Student: The target is a CpXC domain-containing protein.

Target sequence: MVKVKYKVACPFCKTQHESEIDMAYRKDKKFNVRKSNKNLHICKNEKCSKEFIVEIDSHGGVSSMPTKSAEKDGIFPWEMIVDGKIVSIEEN

Starting nanobody, numbered sequentially: DVQLVESGGGLVNPGGSLRLSCAASGRTFSTYIMGWFRQAPGKEREFVVAIARLGYTDDAVSLEGRFTISRDNAKNTVYLQINSLRPEDTAVYYCASIEAGEILNIQSESSYSYWGQGTLVTVSS

All structures and binding effects here are computed, not measured, and may be mistaken.

Does the L104Y/N105Q mutant lose affinity for the target?

Tutor: No, it gains a great deal of predicted affinity and becomes the current lead. The start has no reliable pose. Now, in CDR3, Y104 pairs backbones with target L40 and rests against L40 and I42. Q105 touches target I21 and hydrogen-bonds to S36 and the D22 backbone. Together they seem to anchor the loop along a target strand.

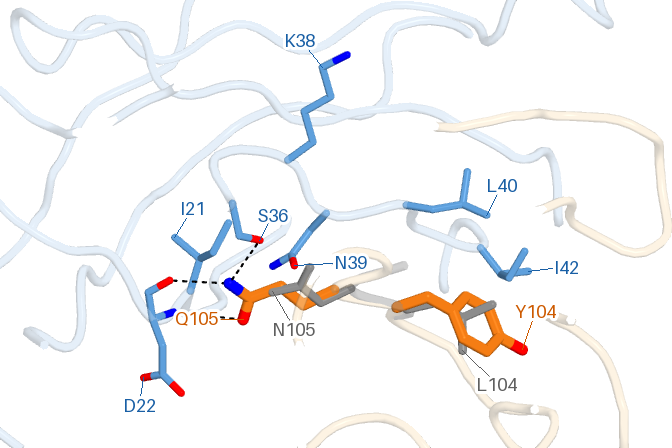
L104Y/N105Q near target I21, D22, S36, L40 and I42, with old side chains gray, new ones orange and target residues blue. Only one of the repeated predictions is pictured each time, with dashes for its possible hydrogen bonds; the description keeps to bonds found in a majority of the models.

Student: Does I103T/I106M render the binder less effective?

Tutor: No, it is predicted to bind more effectively and takes the lead. In CDR3, T103 keeps isoleucine's contact with target H41 but leaves N39, while M106 lies against target L40 as before. Q105 gains a backbone hydrogen bond with target N39. Smaller, polar threonine may suit these polar neighbors, though either change could be responsible.

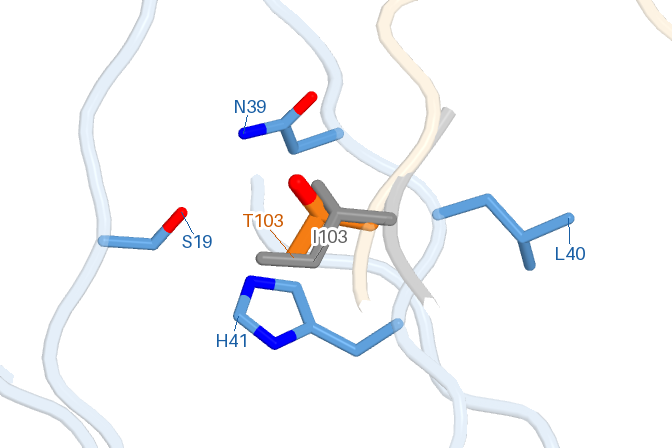
I103T beside target N39 and H41.

Student: After T103H/Q105W, does binding go down?

Tutor: Yes, predicted binding falls sharply. H103 adds a hydrogen bond to target S19, and W105 still reaches target I21 and S36. But glutamine's backbone-involving bonds with target D22 and N39 disappear. Two bulky rings may fit this polar stretch poorly.

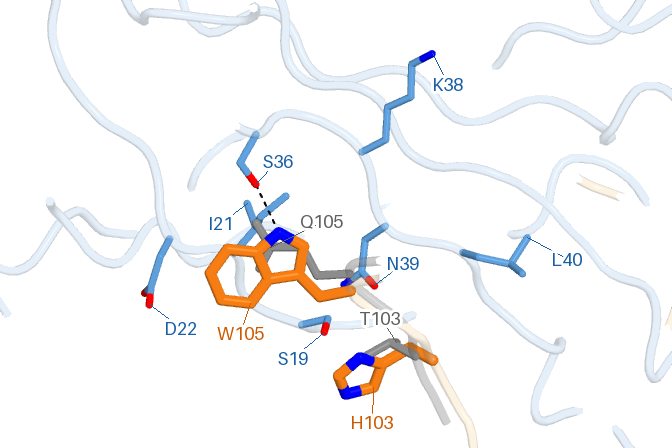
T103H/Q105W among target S19, I21, D22, S36 and N39.

Student: Does L54S/S111R make a better or a worse binder?

Tutor: A better one in the prediction, and it becomes the current lead. In CDR2, serine hydrogen-bonds to target E51, where leucine only rested against it. In CDR3, position 111 goes from no lasting contact to a salt bridge with target D22. Both plausibly help by giving an acid a suitable partner. Y104 also gains a backbone bond with target N39, while M106 leaves target L40.

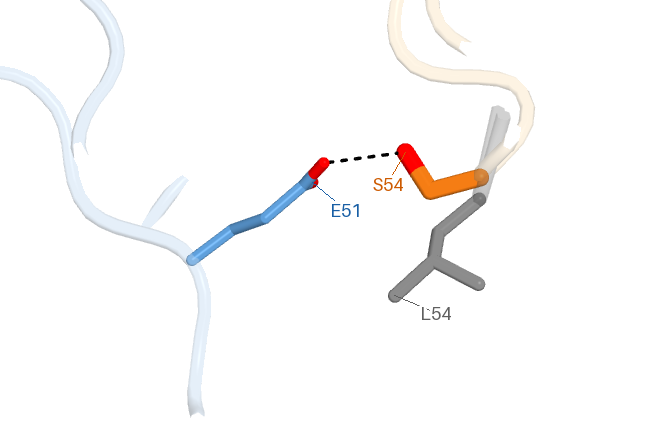
L54S beside target E51.

Student: Does E102L/Y104F improve affinity?

Tutor: No, predicted affinity is steady, so the lead stays. F104 keeps the backbone bonds and the contact with target L40, but leaves I42. Its CDR3 neighbor L102 retains glutamate's backbone pairing with target I42 and adds packing against I42 and K44. The tyrosine hydroxyl looks dispensable, unless leucine is compensating.

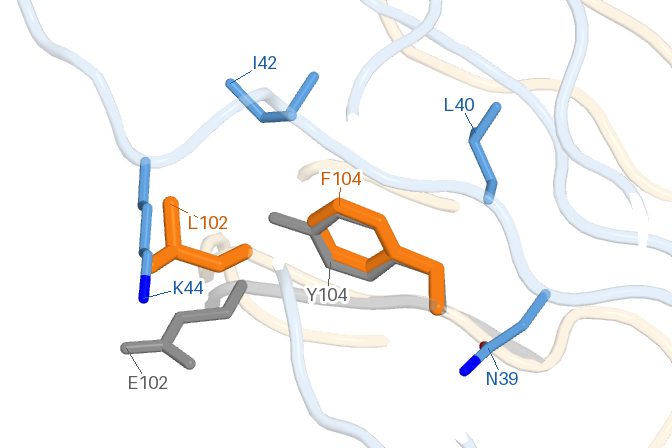
E102L/Y104F near target L40, I42 and K44.

Student: Would T103L/Y104S help or hurt the interaction?

Tutor: It would hurt badly, by the predictions. L103 trades target H41 for E20. S104 still pairs with target L40 but loses I42 and the N39 bond, and binder E102 stops pairing with target I42. Serine is probably too small to cover this hydrophobic patch, though leucine may share the blame.

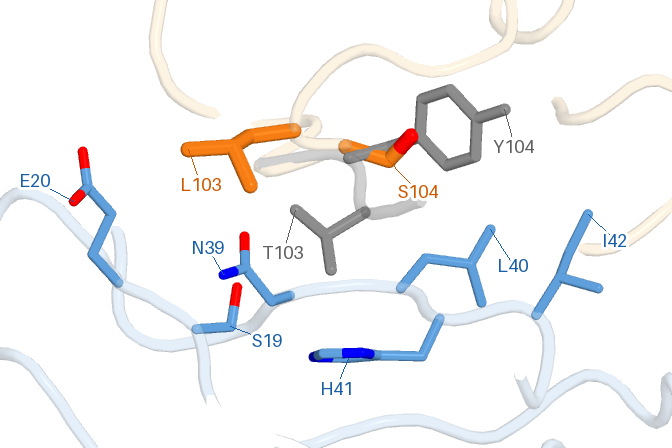
T103L/Y104S near target E20, L40, H41 and I42.

Student: Does the D58E/T103S mutant lose affinity?

Tutor: No, predicted affinity is preserved, and the lead is unchanged. S103 keeps target H41 and adds a hydrogen bond to S19. In CDR2, the longer E58 rests on target K38, which aspartate only grazed. R111 gains a salt bridge with target E20, but Y104 loses its N39 bond and I42 packing. Gains and losses may cancel.

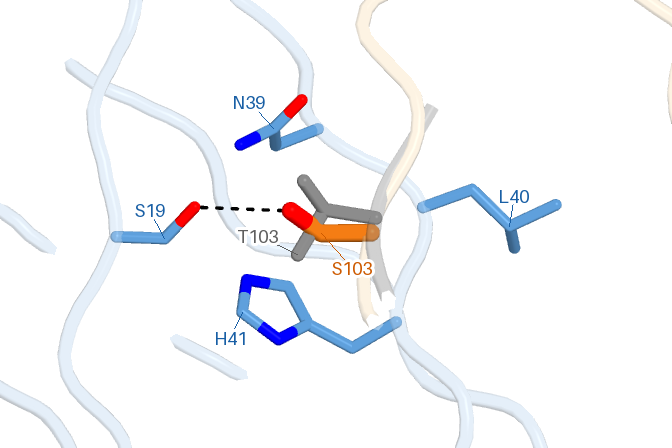
T103S beside target S19 and H41.

Student: Does I33F/Y104I make the binder less effective?

Tutor: Yes, much less effective, as modelled. In CDR1, F33 presses on target L40, which isoleucine scarcely reached. I104 keeps only the backbone pairing with that residue, and binder Y32 loses its hydrogen bond to target E51. Hydrophobicity alone seems insufficient: branched isoleucine may not substitute for a flat ring, or F33 may crowd the site.

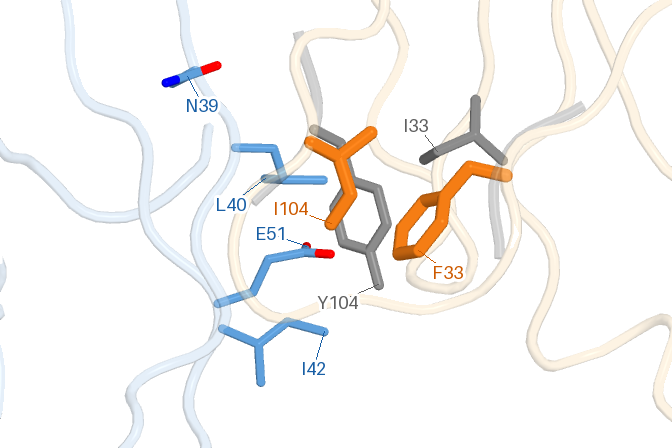
I33F/Y104I near target L40, I42 and E51.

Student: With Y56G/E102Y, does binding go down?

Tutor: Yes, it is predicted to drop. Y102 keeps the backbone pairing and adds packing on target I42 and K44. In CDR2, however, glycine gives up tyrosine's contacts with target L40, I53 and T67. Leucine made the same new contacts at 102 without an overall drop, so losing the Y56 ring is the likelier cause.

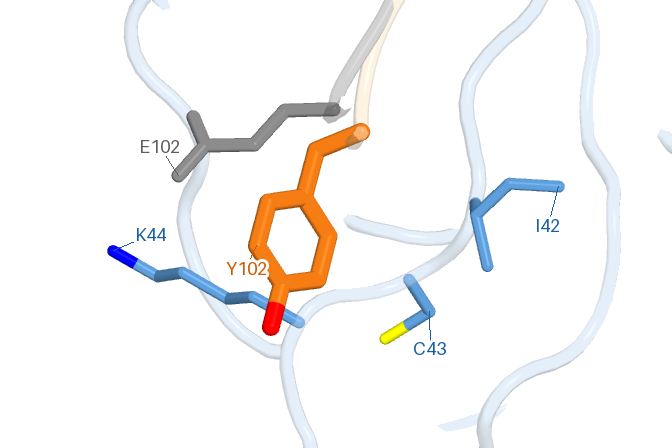
E102Y beside target I42 and K44.

Student: Is S54G/Q105P a better or a worse binder?

Tutor: A worse one, computationally. G54 has no hydroxyl to offer target E51. P105 still touches target I21 but loses the hydrogen bonds with D22, S36 and N39, and R111 loses its salt bridge. Proline lacks both a side-chain amide and a backbone NH, so it is poorly equipped to replace glutamine here.

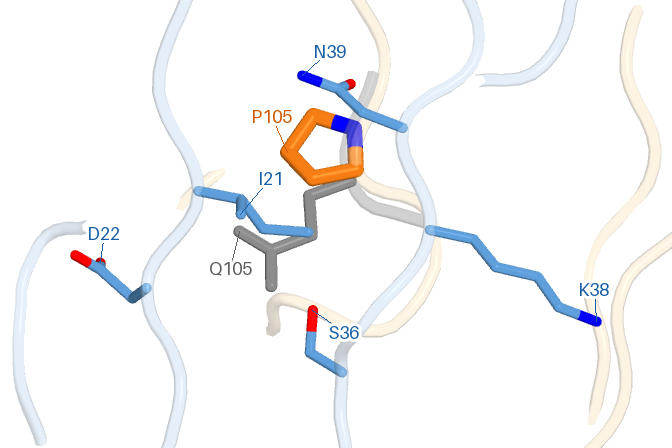
Q105P near target I21, D22, S36 and N39.

Student: Does A52H/Y104W improve affinity?

Tutor: No, predicted affinity drops steeply. W104 preserves tyrosine's contacts, and H52 in CDR2 leans on target L40, which alanine only brushed. The losses lie nearby: binder Y32 leaves target I42 and E51, and E102 no longer pairs with target I42. The added bulk may push these neighbors away.

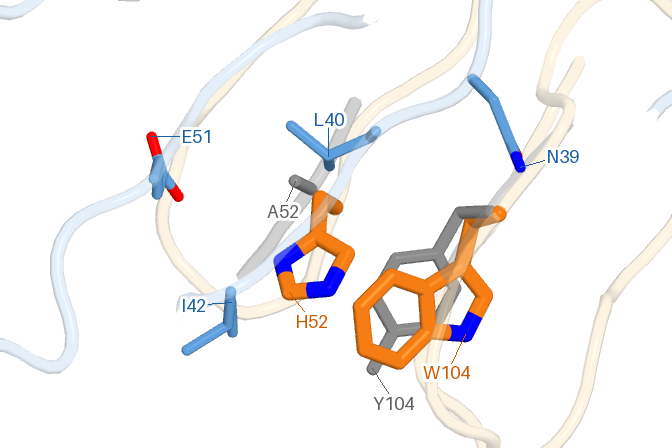
A52H/Y104W near target L40, I42 and E51.

Student: Would Y32H/Q105E help or hurt?

Tutor: It is expected to hurt. In CDR1, the shorter H32 loses tyrosine's packing on target I42 and its hydrogen bond to E51. E105 keeps the backbone-involving bonds but loses target S36 and puts a negative charge beside target D22. That repulsion probably makes it a poor substitute for neutral glutamine.

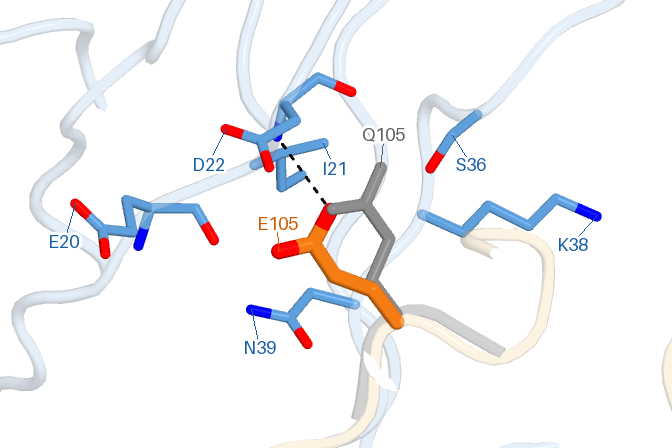
Q105E near target I21, D22, S36 and N39.

Student: Does the Y32F/R111S mutant lose affinity?

Tutor: Yes, predicted affinity is lost. F32 still sits against target I42 but lacks the hydroxyl that bonded to E51, and S111 gives up the salt bridge with target D22. Each target acid loses a partner, so either change could explain the decline.

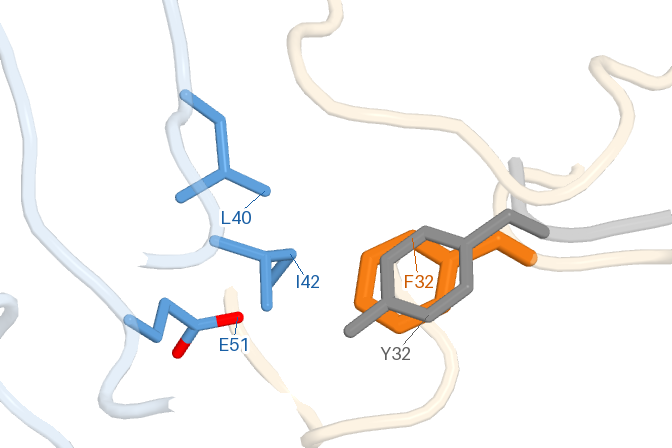
Y32F beside target I42 and E51.

Student: Does Y32L/Y104H render the binder less effective?

Tutor: Yes, far less effective in the prediction. L32 holds neither target I42 nor E51. H104 keeps the backbone bonds but no longer packs on target L40 or I42. Backbone pairing apparently isn't enough once both tyrosines stop covering that hydrophobic patch.

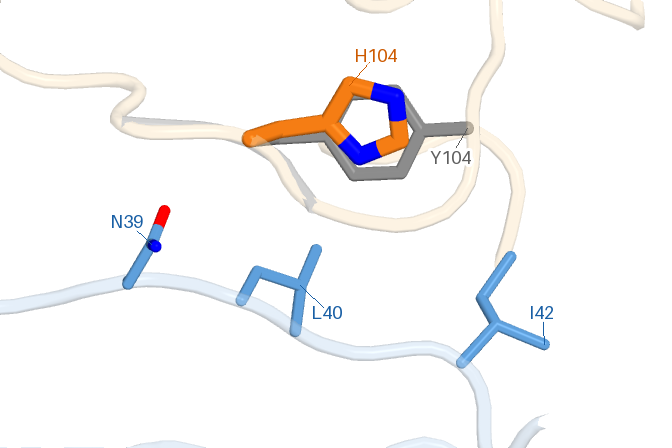
Y104H beside target N39, L40 and I42.

Student: After T103G/S108W, does binding go down?

Tutor: Yes, computed binding falls a long way. In CDR3, W108 contacts target M1, D22 and S36, far more than serine managed. But G103 hardly reaches target H41, and both E102 and Y104 lose hold of target I42. Flexible glycine may loosen the paired stretch, or tryptophan may shift the loop.

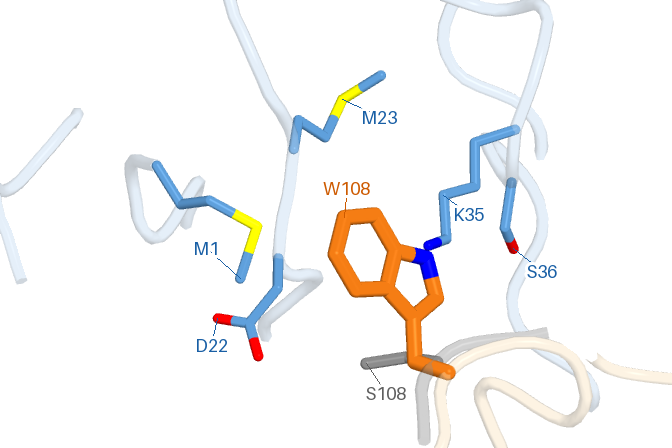
S108W near target M1, D22 and S36.

Student: Does A52I/R111G give a better or a worse binder?

Tutor: A much worse one, as predicted. I52 settles against target L40 while binder Y56 loses that contact, suggesting crowding. G111 cannot form the salt bridge with target D22, and Q105 loses its bond to target S36. Binder D58 gains a salt bridge with target K38, apparently too little to compensate.

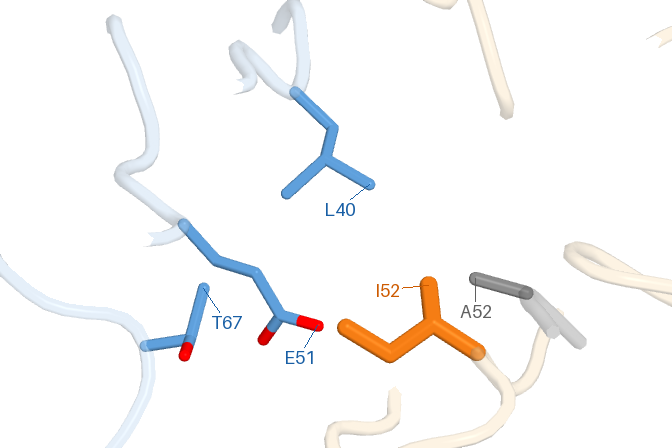
A52I near target L40, E51 and T67.

Student: Which design comes out best overall?

Tutor: The current lead, carrying L54S/I103T/L104Y/N105Q/I106M/S111R. It has a confidently modelled interface and is predicted to bind far better than the start.

Final sequence: DVQLVESGGGLVNPGGSLRLSCAASGRTFSTYIMGWFRQAPGKEREFVVAIARSGYTDDAVSLEGRFTISRDNAKNTVYLQINSLRPEDTAVYYCASIEAGETYQMQSESRYSYWGQGTLVTVSS

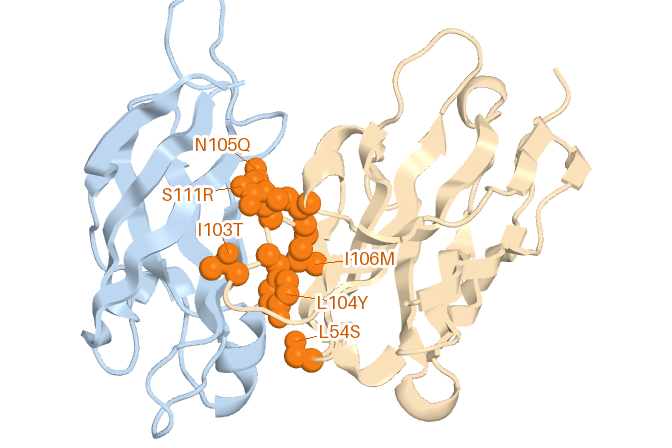
The final complex, with the target pale blue, the binder pale orange and side chains differing from the start as orange spheres.

Student: What does this target want from a binder?

Tutor: The predictions favor a CDR3 that pairs with the target's N39–I42 strand through the backbones of binder 102 and 104. Position 102 appears tolerant, while 103 suits a small polar residue, threonine or serine, beside target H41. Position 104 suits tyrosine, or perhaps phenylalanine, against target L40, with binder Y32 and Y56 covering more of the L40, I42 and I53 patch.

Around that patch, they favor partners for the target's acids: hydroxyls at binder 32 and 54 for E51, and neutral glutamine at 105 and arginine at 111 for D22.

They disfavor extra bulk at binder 33, 52 or 108, glycine or large residues at 103, and negative charge, proline or tryptophan at 105. Serine, isoleucine, histidine and tryptophan at 104 also fare poorly, as does removing Y32, Y56 or R111. Every mutant combines two changes, so these preferences for single positions remain inferences.